The target is a HicB family protein from Thermodesulfobacteriota, possibly a single domain of it.

Target sequence: METYYAGFIPCEGSVSVIFPDVPGCATWGETMEHAFAMAVDALAGHLEVLADDNDPIPQPSTYEVAWEKLRAESAALDFGPLPEGTVVHPVPAPDLDMRTKQVSVSFSKYKLDMIDRKAKAAGMTRSGFLAAAASVYEGQV

Starting nanobody, numbered sequentially along the chain: QVQLVESGGGLVQVGGSLRLSCVVSGSITTFASLGWYRQAPGKRREMVADILSNGRKYYAGSVKGRFTISRDNAKKTSYLQMNNVKPEDTGVYYCRLQYGRVYWGQGTQVTVSS

Predicted structure:
């Protein structure tokens, strides 16, 4: 599991999140806890898009370098001094190994037949259909 | 220097549509979260919608399905499309930008009339 340092910057009633090593990856939260959860999600989404587009994945830097980048960006954007309470903290990133992995799962014959019918109707492989379905699943009532 | 300018506010009939725009100056627009907040008289300012730099969108429950937030990074603009408006949507609408700091526009009035 890779980690990237993010700057967590107190703002009026919120916490702004900037990833010094991942240009354009930013979010915010209402509290530190919320901001961290948003940071995990934003980082995952940003890196997944880069991987899907076959763009280079930026390498995480050290804590000290991340701080230097955060201060430099703040100065370049004329933010003024970083507020008291600003911290740099590691944020976990997903495993971006996009190589196909063979896995075993079990289904009843009835359910597997249903999955295969839907996959065939959609012009997909079984694996492709299952991945697409999981991507849109929002849970159940 | 970051500046936000809202436009598109005005009078709209119940059930009608209105599109708000927020033009942002400054190089951080493509990196920022862009949002819309509103404040009705006597009430606290509340979030209406927010769109992250990666395009992910968030909405208040009261507007979900009726309002759509979008962004055009080339024009440094966020949009709030308001459809099927209700009297409860009346208020001053503020553009918000968040990237390291929070920036607000001056607001644009939206009034929903019967």
């Amino acid at each position: 599991m890779e980690t990237y340092y993010a700057g967590f910057i107190p703002c009026e009633g919120s916490v702004s999140v900037i990833f010094p090593d991942v240009p354009g990856c930013a979010t915010w939260g209402e509290t530190m806890e919320h901001a961290f959860a948003m940071a995990v999600d934003a980082l995952a989404g940003h890196l997944e898009v880069l991987a899907d587009d076959n763009d280079p994945i930026p390498q995480p830097s050290t804590y000290e370098v991340a701080w230097e980048k955060l201060r430099a960006e703040s100065a370049a954007l004329d933010f003024g001094p970083l507020p008291e309470g600003t911290v740099v903290h590691p944020v976990p990133a997903p495993d971006l190994d996009m190589r196909t992995k063979q896995v075993s799962v079990s289904f009843s014959k009835y359910k597997l037949d249903m999955i295969d019918r839907k996959a065939k109707a959609a012009g997909m492989t079984r694996s492709g259909f299952l991945a697409a379905a999981a991507s849109v699943y929002e849970g159940q009532v | 220097q970051v500046q936000l300018v809202e436009s598109g506010g005005g009078l709209v009939q119940v059930g009608g549509s209105l599109r708000l725009s927020c033009v942002v100056s400054g190089s951080i627009t493509t990196f920022a979260s862009l949002g819309w907040y509103r404040q009705a008289p006597g009430k606290r300012r509340e979030m209406v919608a927010d769109i992250l730099s990666n395009g992910r969108k968030y909405y208040a429950g009261s507007v979900k399905g009726r309002f759509t937030i979008s962004r055009d990074n080339a024009k440094k603009t966020s949009y709030l499309q308001m459809n099927n408006v209700k009297p409860e949507d009346t208020g001053v609408y503020y553009c918000r930008l968040q990237y390291g700091r929070v920036y607000w526009g001056q607001g644009t009035q939206v009034t929903v009339s019967s």

Every structure and binding outcome described here is predicted by computer, not measured.

## Round 1

What happens when the binder's Arg96 changes to Ser and Gln98 to Thr, both in CDR3?

Result: Predicted binding is far weaker, so the starting sequence remains the working design. Both original residues lie against the target's Trp28, and Gln98 also hydrogen-bonds to its Ser14. The variant has no reliable placement, perhaps because the shorter side chains cannot reach these partners.

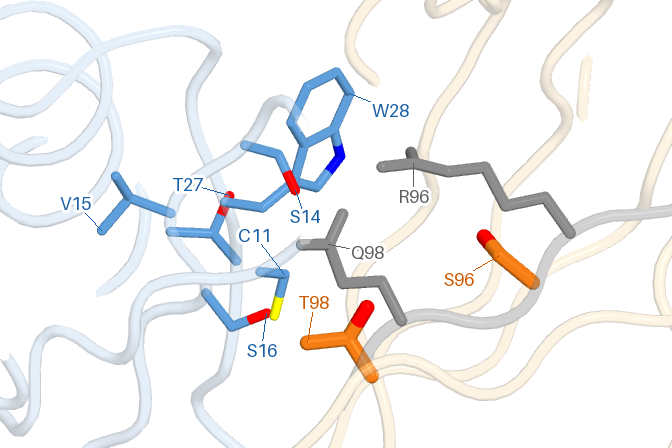
Arg96 to Ser and Gln98 to Thr near the target's Ser14 and Trp28, with old side chains gray, new ones orange and target residues blue. Only one of the repeated predictions is pictured each time, with dashes for its possible hydrogen bonds; the description keeps to bonds found in a majority of the models.

## Round 2

How does the binder respond to Ile28 to Leu in CDR1 and Leu52 to Tyr in CDR2?

Result: The pair is predicted to be tolerated, with no clear gain, and is not kept. Leu28 meets the target's Leu77 as Ile did. Tyr52 reaches the target's Trp28 and Met38, whereas Leu only grazed Thr27. However, the binder's Asp50 and Gly100 lose hydrogen bonds to the target, which may cancel any benefit.

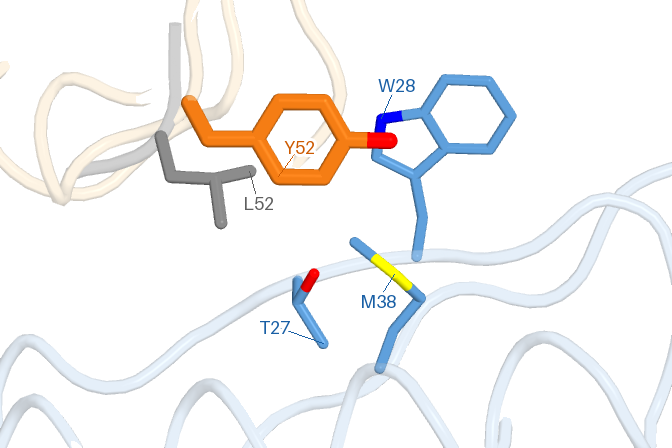
Leu52 to Tyr beside the target's Thr27, Trp28 and Met38.

## Round 3

What follows from Ser27 to Phe in CDR1 and Arg96 to Phe in CDR3?

Result: Computed binding goes down sharply, and both are discarded. Ser27 only brushed the target's Leu77, while Arg96 rested against its Trp28. Rigid rings may crowd these spots, but the variant's position is too uncertain to tell.

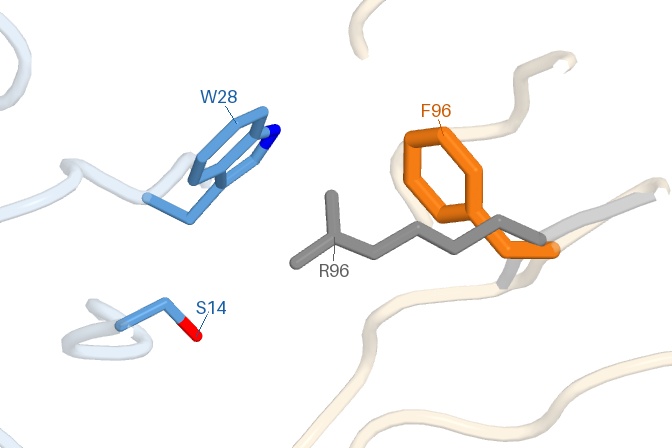
Arg96 to Phe, overlaid on the earlier pose, near the target's Ser14 and Trp28.

## Round 4

What about Thr30 to Tyr in CDR1 with Gly100 to Ser in CDR3?

Result: The pair is predicted to strengthen binding and enters the working design. Thr30 had no lasting partner, but the longer Tyr reaches the target's Pro23 and Gly24. Ser100 gives up Gly's backbone hydrogen bond to the target's Ser16 and sits loosely by Ile9, Ile18 and Phe79. The binder's Ala32 also settles against the target's Ala26 and Thr27, while Phe31 loses its contact. Neither substitution can be credited alone.

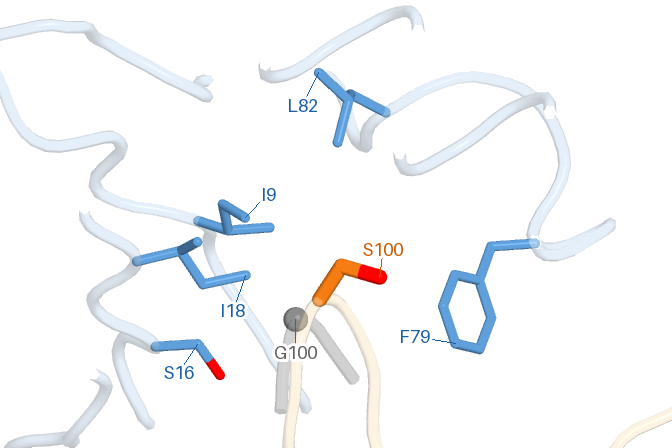
Gly100 to Ser among the target's Ile9, Ser16, Ile18 and Phe79.

## Round 5

What does Asp50 to Phe in CDR2 do alongside Ser100 to Gly in CDR3?

Result: The combination is predicted to be severely damaging and is dropped. Asp50 was in light contact with the target's Trp28, and Ser100 with the patch around its Ile18. No dependable complex emerges. Since the starting design accommodates Gly100, the bulky Phe50 is the likelier cause.

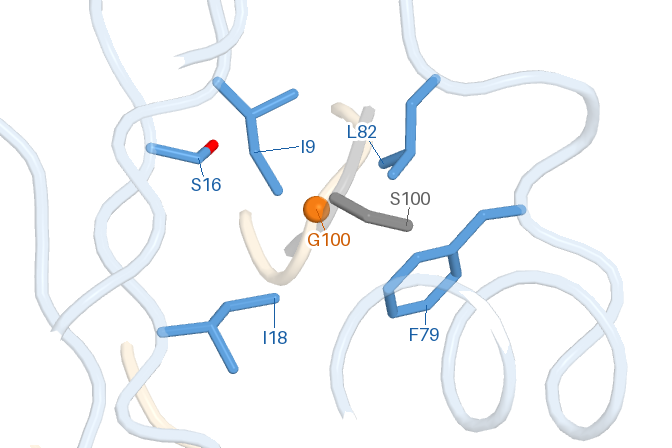
Ser100 to Gly near the target's Ile9, Ile18 and Phe79.

## Round 6

How do Ile28 to Tyr in CDR1 and Tyr99 to Thr in CDR3 fare?

Result: They are predicted to destabilize the complex greatly and are set aside. Ile28 lay against the target's Phe79. Tyr99 covered the target's Ile18 and Ala26 and hydrogen-bonded to Glu73 and, through its backbone, Ser16. The variant cannot be placed reliably, plausibly because Thr covers much less nonpolar surface than a ring.

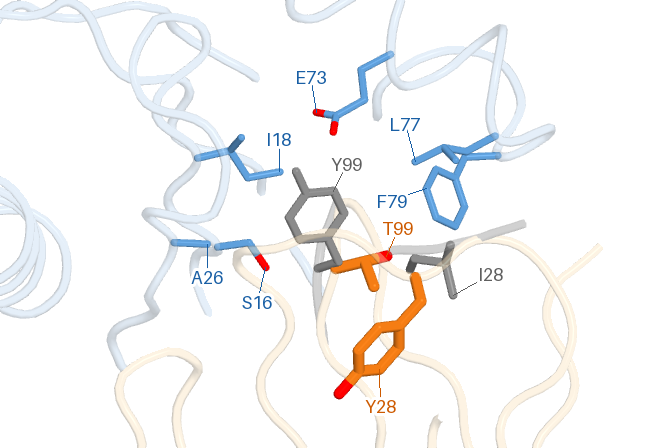
Ile28 to Tyr and Tyr99 to Thr, overlaid on the earlier pose, near the target's Ile18, Glu73 and Phe79.

## Round 7

What is the effect of Tyr30 to Ser in CDR1 and Arg101 to Gly in CDR3?

Result: Predicted binding is much weaker, and the working design stands. Ser30 loses Tyr's hold on the target's Pro23 and Gly24. Arg101 lay along the target's Phe79 and hydrogen-bonded to the backbone from Phe79 to Pro81, whereas Gly only skims that loop. Either loss could account for the decline.

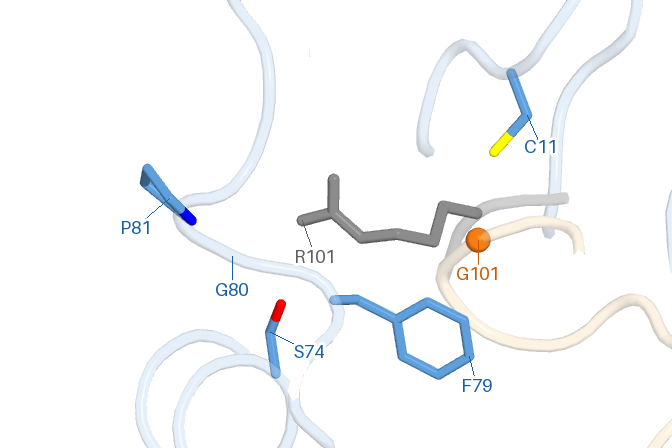
Arg101 to Gly beside the target's Phe79, Gly80 and Pro81.

## Round 8

What comes of Ala32 to Ile in CDR1 and Tyr58 to Glu in CDR2?

Result: Computed binding drops steeply, so neither is retained. Ala32 sat against the target's Ala26 and Thr27, and Tyr58 just reached its Met38. With no trustworthy pose, the cause is open: Ile may be too large, or Glu may be repelled by this acidic target.

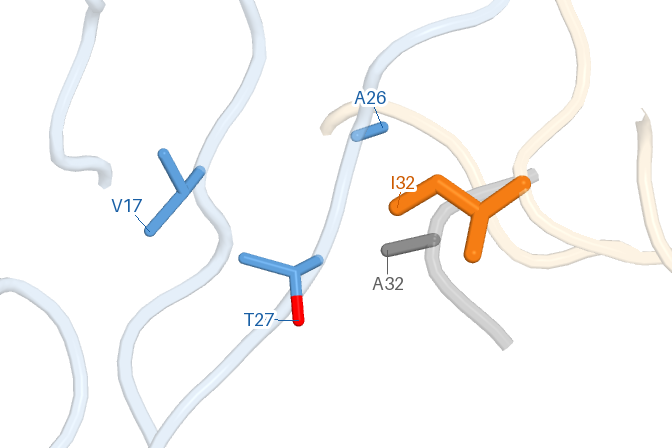
Ala32 to Ile next to the target's Val17, Ala26 and Thr27.

## Round 9

And Ala32 to Leu in CDR1, paired with Val102 to Lys in CDR3?

Result: These are predicted to weaken binding greatly and are left behind. The binder shifts: Leu32 meets the target's Phe79 instead of Ala26 and Thr27, and Lys102 engages the target's Glu12 where Val touched Cys11. The binder's Tyr30 and Tyr99 both lose contacts. Together with round 8, this suggests little spare room at position 32.

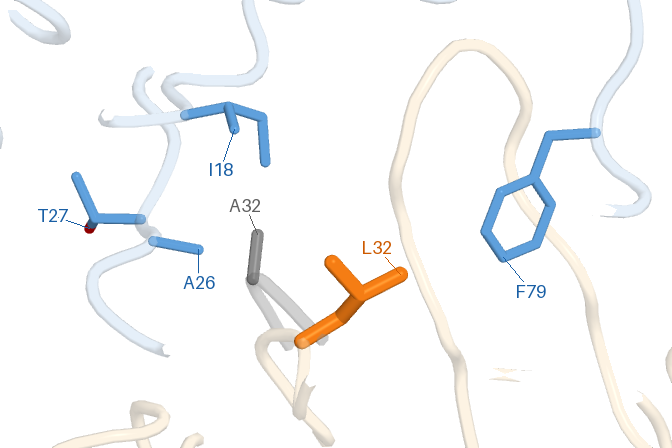
Ala32 to Leu with the target's Ala26, Thr27 and Phe79.

## Round 10

What if Ser33 changes to Asp in CDR1 and Arg56 to Gly in CDR2?

Result: The pair is predicted to be highly damaging and is rejected. Ser33 lightly touched the target's Trp28, and Arg56 formed a salt bridge with its Asp41. The variant finds no convincing position. Removing a positive charge while adding a negative one probably suits this acidic target poorly.

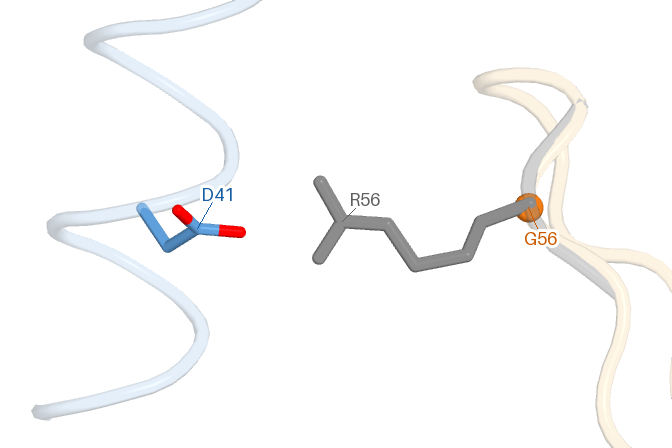
Arg56 to Gly, overlaid on the earlier pose, opposite the target's Asp41.

## Round 11

How does CDR3 respond to Gln98 to Pro and Tyr103 to Asp?

Result: Predicted binding is far weaker, and neither carries forward. Gln98 hydrogen-bonded to the target's Ser14 and Ser16 and leaned on Trp28, while Tyr103 met the target's Phe79. The new arrangement is unresolved, but Pro cannot donate hydrogen bonds, and Asp is a poor partner for a nonpolar ring.

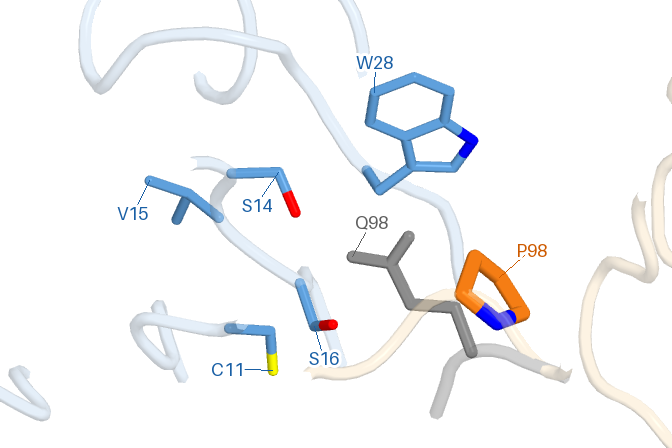
Gln98 to Pro, overlaid on the earlier pose, near the target's Ser14, Ser16 and Trp28.

## Round 12

What do Tyr58 to Trp in CDR2 and Arg101 to Asn in CDR3 bring?

Result: Computed binding goes down a long way, leaving the working design unchanged. Trp58 only grazes the target's Met38, as Tyr did. Asn101 loses Arg's hydrogen bonds and packing along the target's Phe79 loop, and the binder's Val102 leaves the target's Cys11. As in round 7, a short residue at 101 seems unable to hold the loop.

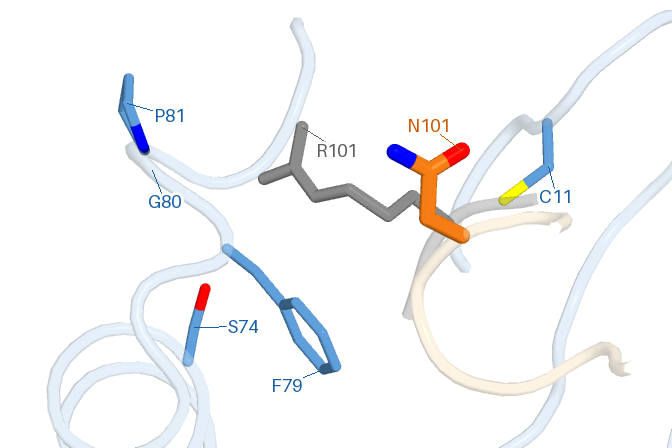
Arg101 to Asn near the target's Cys11, Phe79 and Pro81.

## Round 13

What happens with Asp50 to Lys in CDR2 and Tyr99 to Ile in CDR3?

Result: The pair is predicted to destabilize the complex severely and is not adopted. No credible pose remains. Lys reverses the charge beside the target's Trp28, and Ile removes the ring that spanned the target's Ile18, Ala26 and Glu73. Either could be responsible.

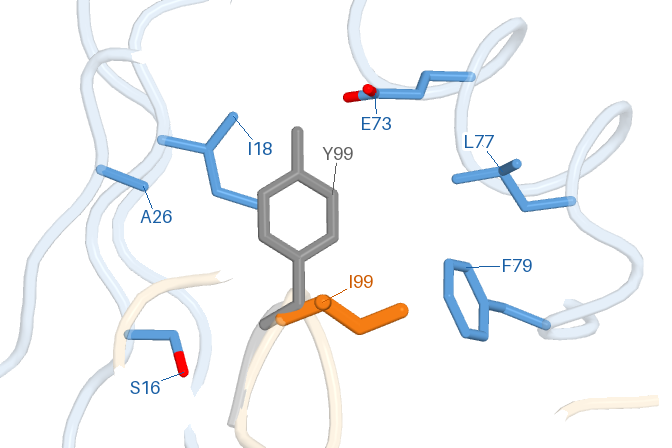
Tyr99 to Ile, overlaid on the earlier pose, near the target's Ile18, Ala26 and Glu73.

## Round 14

What about Tyr99 to Phe and Ser100 to Phe, neighbours in CDR3?

Result: Predicted binding is much stronger, and both join the working design. Where Ser made only glancing contact, Phe100 nestles among the target's Ile9, Ile18, Leu70, Glu73, Ser74, Phe79 and Leu82. Phe99 keeps the backbone hydrogen bond to the target's Ser16 and lies against Ile18, Leu77 and Phe79. It lacks the hydroxyl that bonded to the target's Glu73, but the binder's Tyr30 takes over that partner. Filling this largely hydrophobic pocket probably drives the gain, though the substitutions are not tested separately.

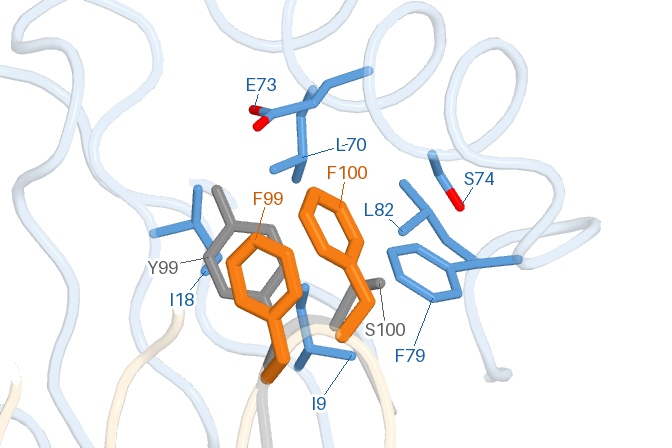
Tyr99 to Phe and Ser100 to Phe among the target's Ile9, Ile18, Leu70, Phe79 and Leu82.

## Round 15

How do Tyr30 to Arg in CDR1 and Arg56 to Pro in CDR2 compare?

Result: They are predicted to weaken binding sharply and are discarded. Arg30 forms a salt bridge with the target's Glu73 but gives up Tyr's packing against Gly24, Ala26 and Glu73. Pro56 loses the salt bridge to the target's Asp41. The new charge pair apparently cannot offset these losses.

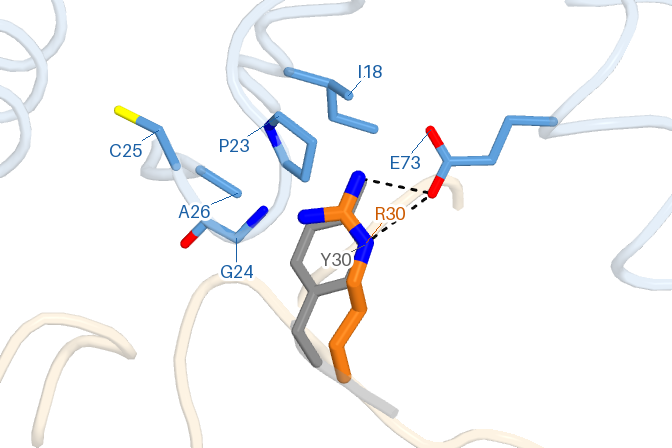
Tyr30 to Arg near the target's Gly24, Ala26 and Glu73.

## Round 16

What follows from Arg96 to His and Arg101 to Tyr in CDR3?

Result: Computed binding goes down, and both arginines stay. His96 loses Arg's faint contact with the target's Ser14 and Trp28, and the binder's Ile28 leaves the target's Phe79. Yet Tyr101 preserves the hydrogen bonds to the target's Phe79 and Pro81 backbone and still meets Pro83. The contacts do not clearly explain the decline, though lost positive charge may contribute.

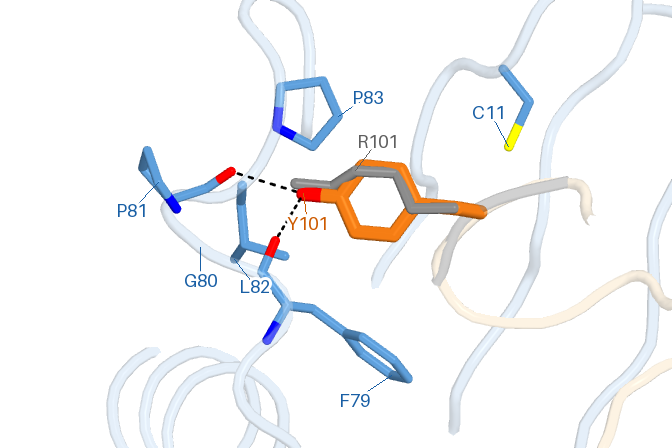
Arg101 to Tyr along the target's Phe79, Pro81 and Pro83.

## Round 17

What is the effect of Ser53 to Ile in CDR2 and Tyr103 to Leu in CDR3?

Result: The pair is predicted to be advantageous and enters the working design. Ile53 trades Ser's hydrogen bond to the target's Ala26 backbone for packing against Gly24. Leu103 meets the target's Phe79, as Tyr did. The binder's Phe100 gains contact with the target's Leu77, and Arg101 with its Phe79. A closer nonpolar fit may explain the gain, but each substitution's share is unknown.

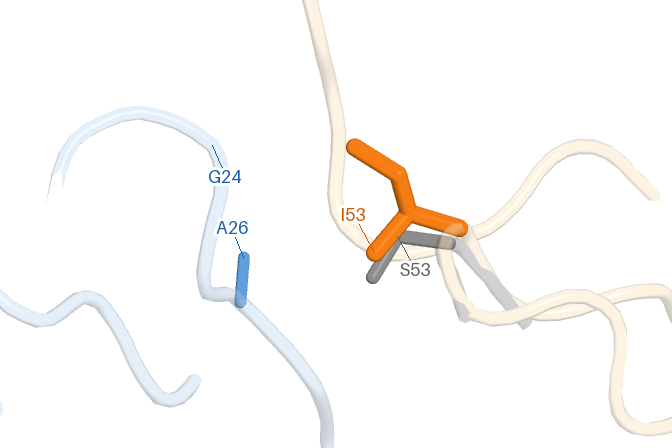
Ser53 to Ile beside the target's Gly24 and Ala26.

## Round 18

How does CDR3 fare with Phe100 to Asn and Arg101 to Leu?

Result: Predicted binding is far weaker, so neither is kept. Asn100 hydrogen-bonds to the target's Ser74 and still meets Ile9 and Phe79, but vacates much of the pocket. Leu101 touches the target's Phe79 without Arg's hydrogen bonds to the backbone. Both losses probably matter.

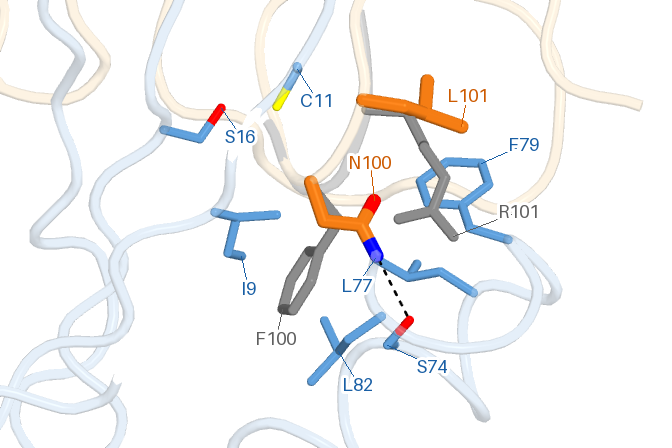
Phe100 to Asn and Arg101 to Leu near the target's Ile9, Ser74 and Phe79.

## The resulting design

The best design overall comes from round 17 and carries Thr30 to Tyr, Ser53 to Ile, Tyr99 to Phe, Gly100 to Phe and Tyr103 to Leu. Its interface is confidently modelled, and its predicted binding is far stronger than the starting design's.

Final sequence: QVQLVESGGGLVQVGGSLRLSCVVSGSITYFASLGWYRQAPGKRREMVADILINGRKYYAGSVKGRFTISRDNAKKTSYLQMNNVKPEDTGVYYCRLQFFRVLWGQGTQVTVSS

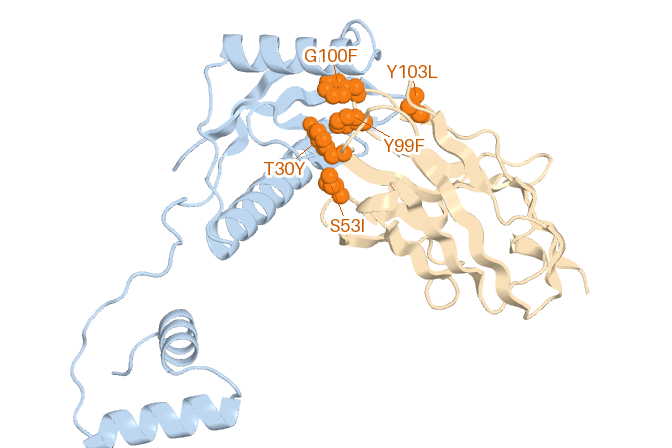
The whole final complex, with the target pale blue, the binder pale orange and side chains that differ from the start as orange spheres.

## What the target wants

The predictions favor a binder whose CDR3 fills the hydrophobic pocket around the target's Ile9, Ile18, Leu77 and Phe79, with aromatic rings at 99 and 100 and a nonpolar side chain at 103. Nearby, they favor Gln98 for hydrogen bonds to the target's Ser14 and Ser16, and Arg101 for the backbone of its Phe79 loop.

In the other loops, the favored binder has Tyr30 reaching the target's Glu73, a small Ala32 against its Ala26 and Thr27, and Ile53 against its Gly24. Ser33 and Asp50 hydrogen-bond to the target's Trp28, and Arg56 pairs with its Asp41.

The predictions disfavor bulk at binder positions 32 and 50, loss of the rings at 30, 99 or 100, short residues at 98 or 101, added acidic residues, and removal of the arginines at 56, 96 or 101. Because every substitution comes in a pair, these preferences for individual positions remain inferences.